Edits to a minibinder against an insect ferroxidase

The starting design is a helical minibinder of 66 residues. It lays its second and third helices, and the loop between them, across strands and neighbouring loops of a ferroxidase from Endopterygota, whose sequence here may cover just one domain. All structures and binding effects below are computed, and none has been measured.

Target: MSIVFRRHIRQFASALARIKSTQCHYRIRPLSTKILSQKDANSNWLYRTYCTPPRSDPLGSALIDLVSYEAVCSDTLEGLCEYFDDLVENTPHLKSADVNYSDGVLTVNLGSSHGTYVINRQSPNRQIWLSSPTSGPKRYDFVPTNKASTEGYWIYKHDGITLHELLQQEIRLIVRREVEFLNLPYGKRT

Starting design: MRSRRERIREAFAEVARAHKRSPMSLERLYRLLSEKLGPIFDTDDPDDRETFRRAQEAFFRALESQ

Co-folded model of the target and the binder:
């Protein structure tokens, strides 16, 4: 198993080069509603057969409908992408950093010293998934704070810490200054 | 039965093999990874988290080095 794993990692180096050469900054800047709507509206993924009624959970939230989820998730990831772009541009010791957002996946490569954050949409569960090089993988649930679900935040139910709180705690150490993730869309408990 | 840490390493290897045979988006890669790991994906065990971090780092580093 370990030998097979090392071989496969090396064999995927060419695939990452393709991913790296197709940076999504240009696609994000003139982001077409067609791109976002196509992912949401087509539902030709297996996920469109998801018809389970909303269920209560310990946080008291119902599972939001797919259209509302895609809107809040898209705004969350776009806000994070813009802020990470600003952070890496204004952080000289991260000169090899790279931020890419494409197809609901935000990758923040902070170089070999700090690793790569992956923050991605997971529509079937109405979640955002984080793979942090610092604290590992986590799945976040949306908690609306008003009846229209136009405000809210993303909670990790196992520790009660939000996505934006975790990023604020971890990223401030990497950029070596205070950061304001909580001011981003869907970043505040209140 | 494979240990959780062996399952983490193998999940990355299996996703890597699938990508080589049929290149896919990072979203699909991580969806497959989560399906293979199930509850392990949300582990709070420090050794599992360290194994995940190292496997992910090696995965991205290998992809970037080409």
């Amino acid at each position: 198993m370990s030998i097979v794993f090392r071989r496969h990692i090396r064999q995927f180096a060419s695939a990452l080069a393709r991913i790296k050469s197709t940076q999504c900054h240009y696609r994000i800047r003139p982001l077409s509603t067609k791109i976002l709507s196509q992912k949401d509206a087509n539902s030709n993924w297996l996920y469109r057969t998801y018809c389970t009624p909303p269920r209560s959970d310990p946080l008291g939230s119902a599972l939001i409908d797919l259209v509302s989820y895609e809107a809040v998730c898209s705004d969350t990831l776009e806000g994070l992408c813009e802020y990470f772009d600003d952070l890496v541009e204004n952080t000289p010791h991260l000169k090899s950093a790279d931020v890419n957002y494409s197809d609901g996946v935000l990758t923040v490569n902070l170089g070999s010293s700090h690793g790569t954050y992956v923050i991605n949409r997971q529509s079937p569960n109405r979640q955002i998934w984080l793979s942090s090089p610092t604290s590992g993988p986590k799945r976040y649930d949306f908690v609306p704070t008003n009846k229209a679900s136009t405000e809210g935040y993303w909670i990790y139910k196992h520790d009660g810490i939000t996505l934006h709180e975790l990023l604020q705690q971890e990223i401030r150490l990497i950029v070596r200054r205070e950061v304001e993730f909580l001011n981003l869309p869907y970043g505040k408990r209140t | 039965m494979r240990s959780r840490r062996e399952r983490i390493r193998e999940a990355f290897a299996e996703v890597a093999r699938a990508h080589k045979r049929s290149p896919m988006s990072l979203e699909r890669l991580y969806r497959l990874l989560s399906e293979k790991l199930g509850p392990i994906f949300d582990t709070d065990d420090p050794d599992d988290r360290e194994t995940f971090r190292r496997a992910q780092e090696a995965f991205f580093r290998a992809l970037e080095s080409q």

Along binder helix 2, Leu26 rests on target Ile19 and Val105, Glu27 forms a salt bridge with target Arg121, and Tyr30 lies on target Val118. Binder Ser34 touches target Trp129 and hydrogen bonds to Arg139. In the binder's loop, Phe41 sits against target Trp129, Pro137 and Arg139, while Asp42 pairs with that arginine. From binder helix 3, Phe52, Arg53, Gln56, Phe60 and Glu64 reach target Pro137, Pro133, Thr116, Val118 and Asn109, respectively.

Each variant is built on and compared with the template, the best design so far.

1. F41L + E64A. Computed binding goes up sharply. Binder Leu41 keeps the phenylalanine's partners, target Trp129, Pro137 and Arg139, while Ala64 gives up the hydrogen bond to target Asn109. The binder shifts: its Tyr30 gains target Trp129, its Asp42 stops packing against target Arg139 but keeps the salt bridge, and its Arg53 loses a hydrogen bond to the backbone of target Pro133. Leucine may let the loop settle more comfortably, but neither edit is isolated. Both enter the template.

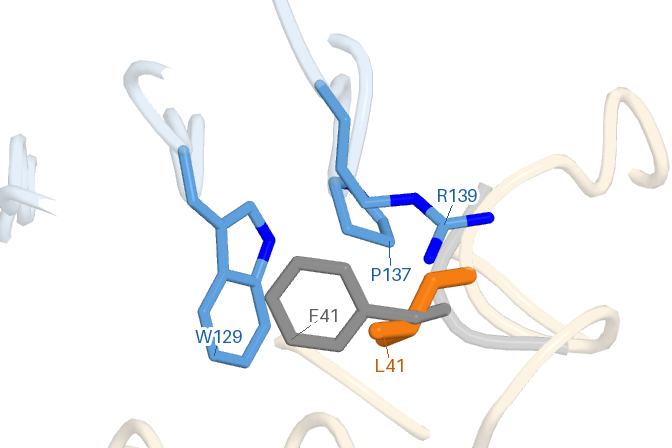
F41L near target Trp129, Pro137 and Arg139, with the old binder laid onto the new pose, the old side chain gray, the new one orange and target residues blue. Only one of the repeated predictions is pictured each time, with dashes for its possible hydrogen bonds; the discussion ignores those that don't recur across predictions.

2. Y30V + F60L. This pair sends computed binding far down. In the template, binder Tyr30 spans target Val118, Asn120 and Trp129, and binder Phe60 also covers Val118. The variant has no reliable placement, so its contacts cannot be read. Smaller aliphatic side chains probably cover these strands less well than rings, though either edit could be responsible.

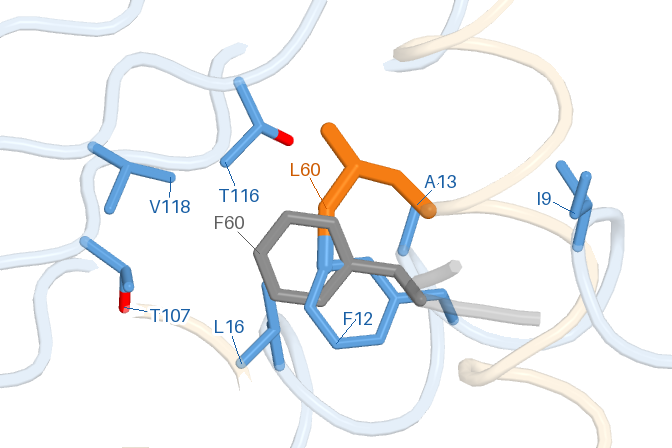
F60L with target Phe12, Leu16, Thr116 and Val118.

3. E27L. Computed binding goes down steeply, and the template stays. Leucine cannot form the salt bridge that binder Glu27 makes with target Arg121, and no dependable pose shows what it does instead. The lost charge pair may matter in this template, but the contacts do not settle the cause.

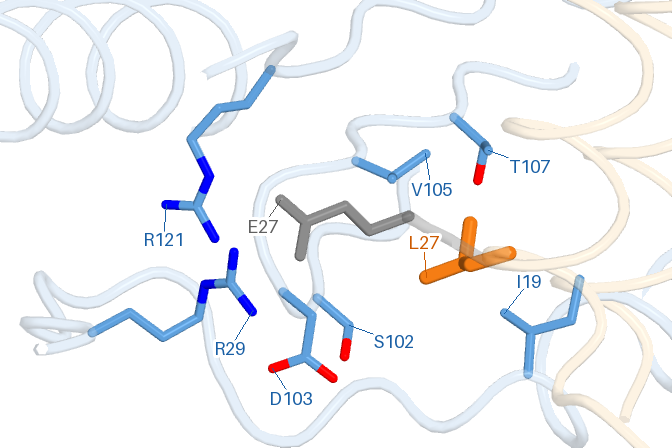
E27L, laid onto the template's pose, near target Asp103, Val105 and Arg121.

4. R53D + Q56A. The result is a large drop in computed binding. Binder Arg53 lies against target Pro133, whereas binder Gln56 only grazes target Thr116, Val118 and Ser131. Both edits shorten side chains on helix 3, and one reverses a charge. Lost reach toward the proline is a plausible cause, but the binder's position becomes uncertain and the edits cannot be separated.

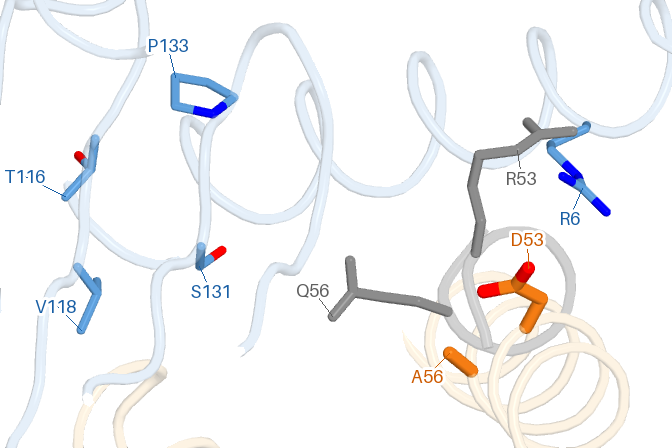
R53D + Q56A with target Thr116, Val118, Ser131 and Pro133.

5. Y30A + S34Q. Computed binding falls far below the template's. Alanine removes the binder ring that covers target Val118, Asn120 and Trp129, and glutamine puts a longer polar side chain where binder Ser34 meets that tryptophan. No clear pose emerges. Both edits disturb the area around target Trp129, which may explain the loss.

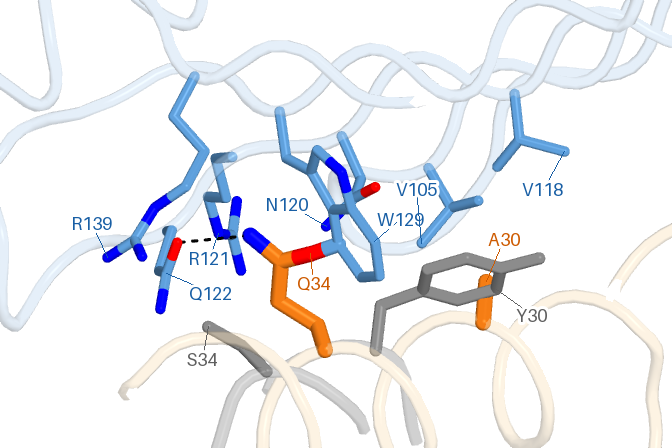
Y30A + S34Q facing target Val118, Asn120, Trp129 and Arg139.

6. D42A. With this single edit, computed binding goes down heavily. Binder Asp42 holds a salt bridge with target Arg139 and leans on His158. Alanine has no charge to offer the arginine, and the variant cannot be placed with confidence, suggesting that the carboxylate helps anchor the binder's loop.

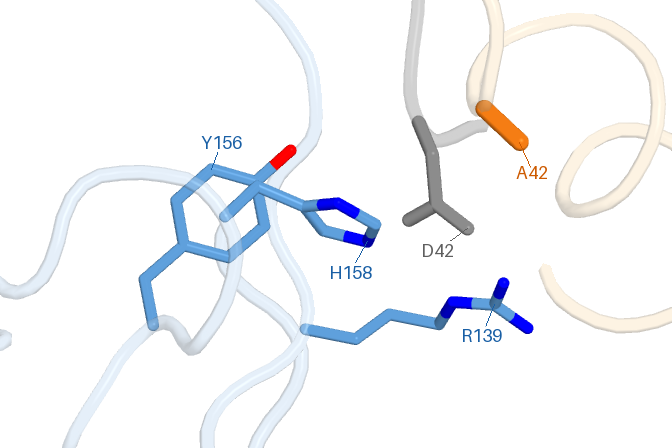
D42A, superposed on the template's pose, beside target Arg139, Tyr156 and His158.

7. R53Y. Computed binding goes down by a wide margin. Binder Arg53 rests on target Pro133, and although aromatic rings often stack well on proline, tyrosine yields no trustworthy pose. This stretch of target loop may prefer arginine's flexibility or its charge.

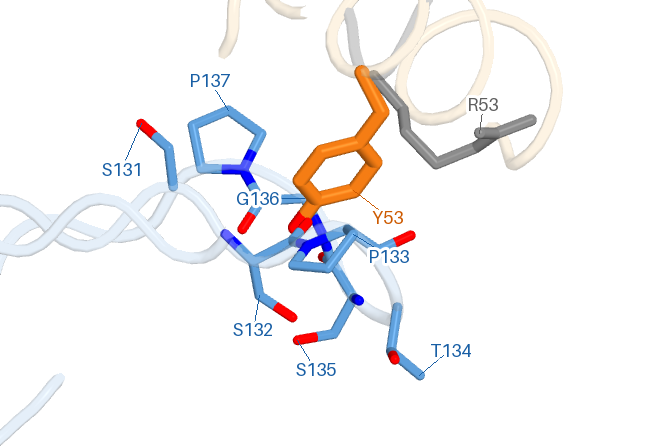
R53Y, laid onto the template's pose, along target Ser131 to Pro137.

8. Y30H + A64E. Together these take computed binding a long way down, and the pose is unresolved. Histidine offers a smaller, more polar ring to target Val118, Asn120 and Trp129. Glutamate restores the starting residue at binder position 64, where alanine has no lasting contact. Poorer coverage at position 30 is a reasonable suspect, but the glutamate may also cost something.

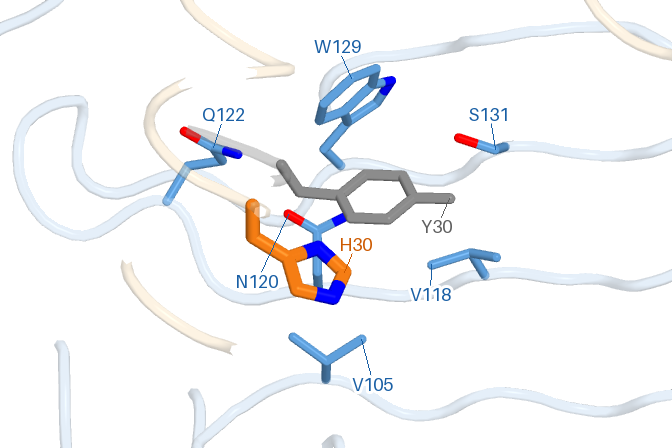
Y30H, overlaid on the template's pose, near target Val118, Asn120 and Trp129.

9. Y30L + R49Y. Computed binding again goes down sharply. Binder Arg49 touches target Ser135 and Gly136 and sits near the like charge of Lys138, so a neutral residue could in principle ease repulsion. Leucine, meanwhile, removes the ring at binder position 30. With no credible pose, it is unclear whether R49Y is harmful or its benefit is masked.

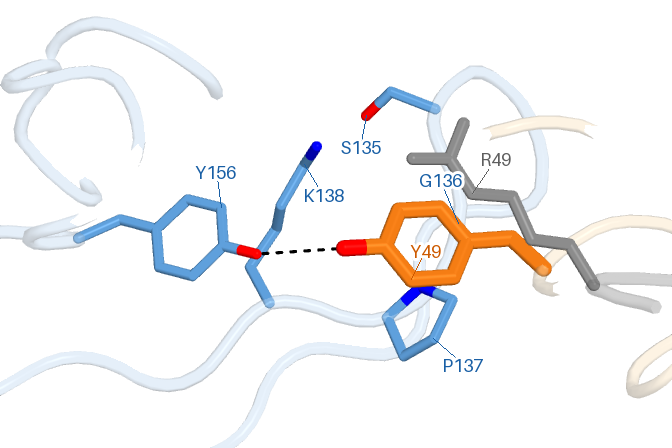
R49Y beside target Ser135, Gly136 and Lys138.

10. E35W + R53Y. A steep fall in computed binding follows, with no settled pose. Binder Glu35 has no consistent partner on the target, while binder Arg53 contacts target Pro133. R53Y alone causes a large loss in variant 7 and could account for this one, so little can be said about the tryptophan except that it brings no rescue.

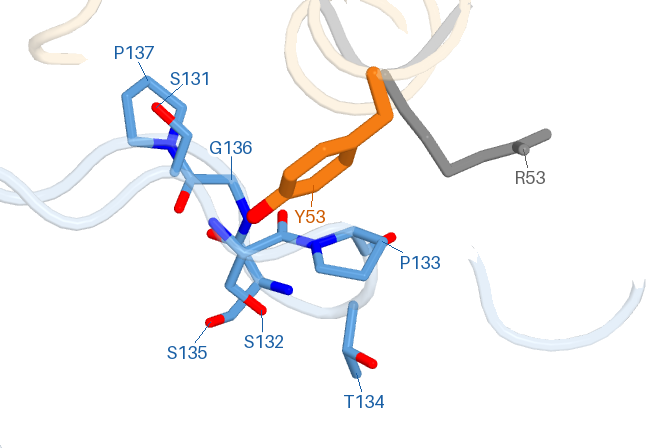
R53Y, with the variant aligned to the template's pose, near target Pro133, Thr134 and Ser135.

11. E27V + S34V. Computed binding drops a great deal. The binder gives up its salt bridge to target Arg121 and replaces the small serine against target Trp129. Valine branches close to the backbone and is a poor helix former, so two of them may unsettle helix 2. The predicted placement is too doubtful to check this.

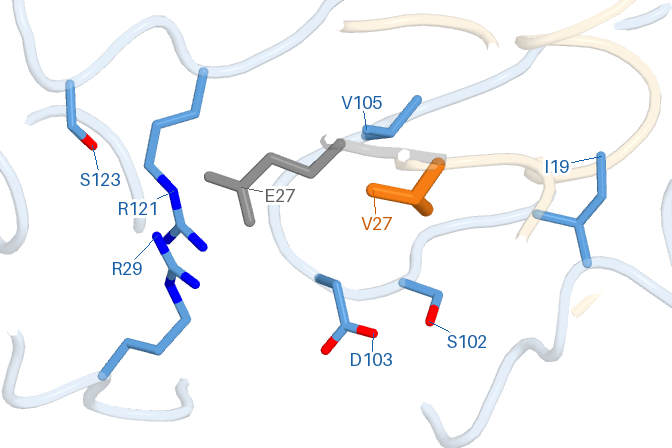
E27V, laid onto the template's pose, with target Asp103, Val105 and Arg121.

12. G38D + L41D. These edits bring computed binding down severely. Binder Gly38 only brushes target Arg139, but binder Leu41 nestles against target Trp129, Pro137 and Arg139. Despite the nearby positive charge, the added aspartates produce no convincing pose. Burying a carboxylate against tryptophan and proline is probably costly, and losing glycine may also strain the loop.

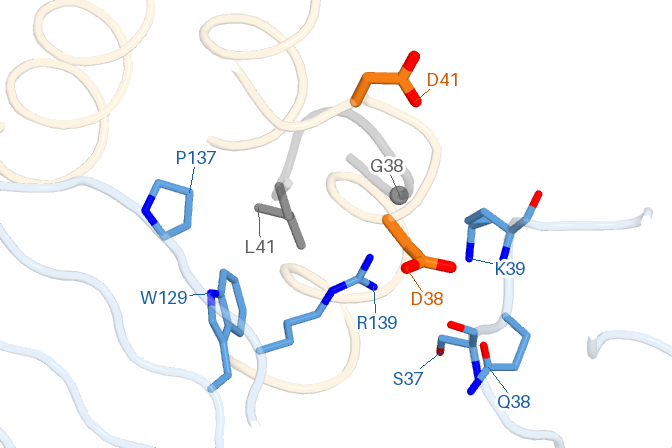
G38D + L41D, superposed on the template's pose, near target Trp129, Pro137 and Arg139.

13. S34F + D44P. Computed binding goes up by a wide margin. Where binder Ser34 met only target Trp129, Phe34 also reaches Gln122, Asn125 and Arg139. Binder Pro44 rests on target His158, whereas Asp44 had no stable contact. As the pose shifts, binder Leu37 gains target Trp129, and binder Asp42 and Phe52 lose their packing on target His158 and Ser131, respectively. The ring probably fills space that serine left open, and proline may stiffen the loop, but their shares are unknown. Both join the template.

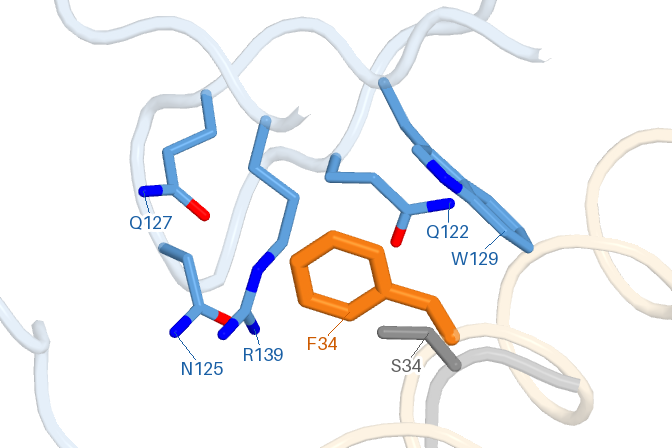
S34F among target Gln122, Asn125, Trp129 and Arg139.

14. F34V + D42H. Against the new template, computed binding goes far down. Valine lacks the reach of binder Phe34 across target Gln122, Asn125, Trp129 and Arg139, and histidine lacks the negative charge that binder Asp42 presents to that arginine. The pose is indeterminate, and either loss might be enough.

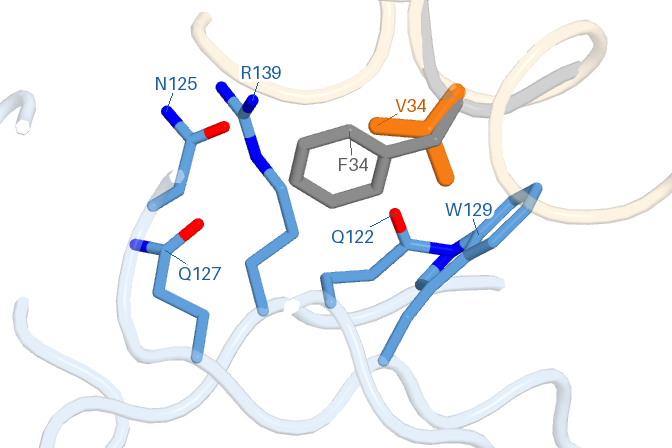
F34V, overlaid on the template's pose, with target Gln122, Trp129 and Arg139.

15. Y30E. The edit lowers computed binding greatly. Binder Tyr30 now covers target Val118, Asn120 and Trp129 and makes a backbone hydrogen bond to Gln122. Glutamate would bring charge to this partly nonpolar surface, and no reliable complex is predicted. Because the edit is made alone, it supports the inference that the large ring matters here.

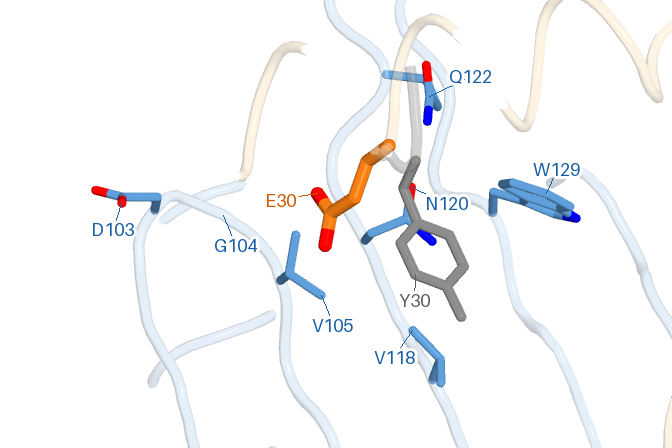
Y30E, laid onto the template's pose, near target Val118, Asn120, Gln122 and Trp129.

16. E27L. Computed binding goes up. Binder Glu27 touched target Asp103 and paired with Arg121; Leu27 instead lies against target Val105, Asn120 and Arg121. The binder moves, and its Arg31 gains hydrogen bonds to target Gln122 and Asn125, along with packing on Gln122. Binder Tyr30 keeps target Val118 but lets go of Asn120, Gln122 and Trp129. The same edit is strongly unfavorable in variant 3, on a template lacking Phe34 and Pro44. Those binder residues may hold the complex well enough for it to trade a salt bridge for nonpolar contact. Leu27 is carried forward.

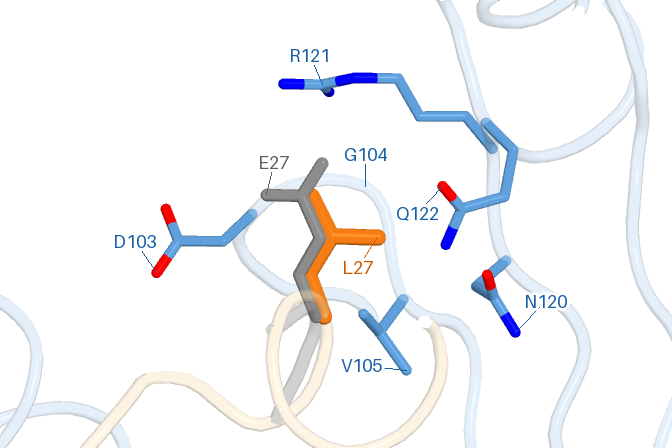
E27L, with the old binder laid onto the new pose, near target Val105, Asn120 and Arg121.

17. F34L + P44D. Computed binding goes down steeply, leaving the template unchanged. Binder Phe34 now sits on target Trp129, Pro137 and Arg139, and binder Pro44 on target His158. Leucine is hydrophobic but has no flat aromatic face, and aspartate removes proline's restraint on the loop. Either could explain why the variant finds no definite pose.

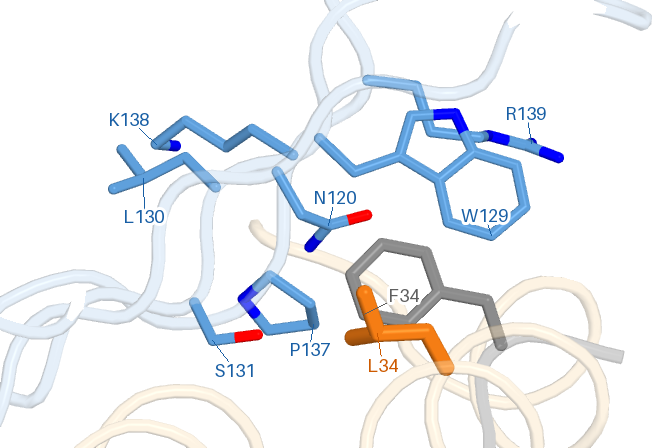
F34L, aligned to the template's pose, beside target Trp129, Pro137 and Arg139.

The best design overall is variant 16, which carries E27L + S34F + F41L + D44P + E64A. Its computed binding is far above that of the starting design, and its interface is predicted with confidence.

Final design: MRSRRERIREAFAEVARAHKRSPMSLLRLYRLLFEKLGPILDTPDPDDRETFRRAQEAFFRALASQ

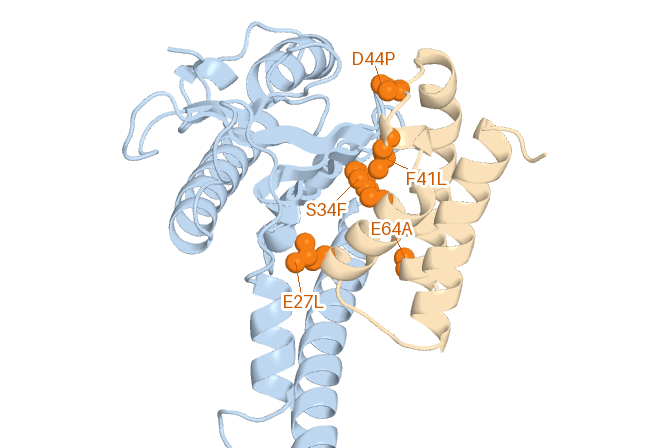
The whole final complex, with the target pale blue, the binder pale orange and side chains that differ from the start as orange spheres.

The predictions favor a binder that covers target Trp129, Pro137 and Arg139 with nonpolar side chains: phenylalanine at binder position 34 and leucine at 41, supported by Leu37 and Phe52. In the binder's loop, they favor aspartate at 42 to pair with target Arg139 and proline at 44 against target His158. The gains involving binder positions 34, 41, 44 and 64 all come from paired edits, so their individual worth is uncertain.

Across the target's strands, the preferred binder keeps the rings of Tyr30 and Phe60 on target Val118, with its Arg31 hydrogen bonding to target Gln122 and Asn125 and its Arg53 lying on target Pro133. Leucine at binder position 27, against target Val105 and Arg121, is favored only in the template that already has Phe34 and Pro44; without them, glutamate does better.

On the binder, the predictions argue most directly against putting glutamate in place of Tyr30, removing the charge of Asp42, and exchanging Arg53 for tyrosine. With less certainty, they also disfavor shrinking the rings at 30, 34 or 60 and placing an acid at 41.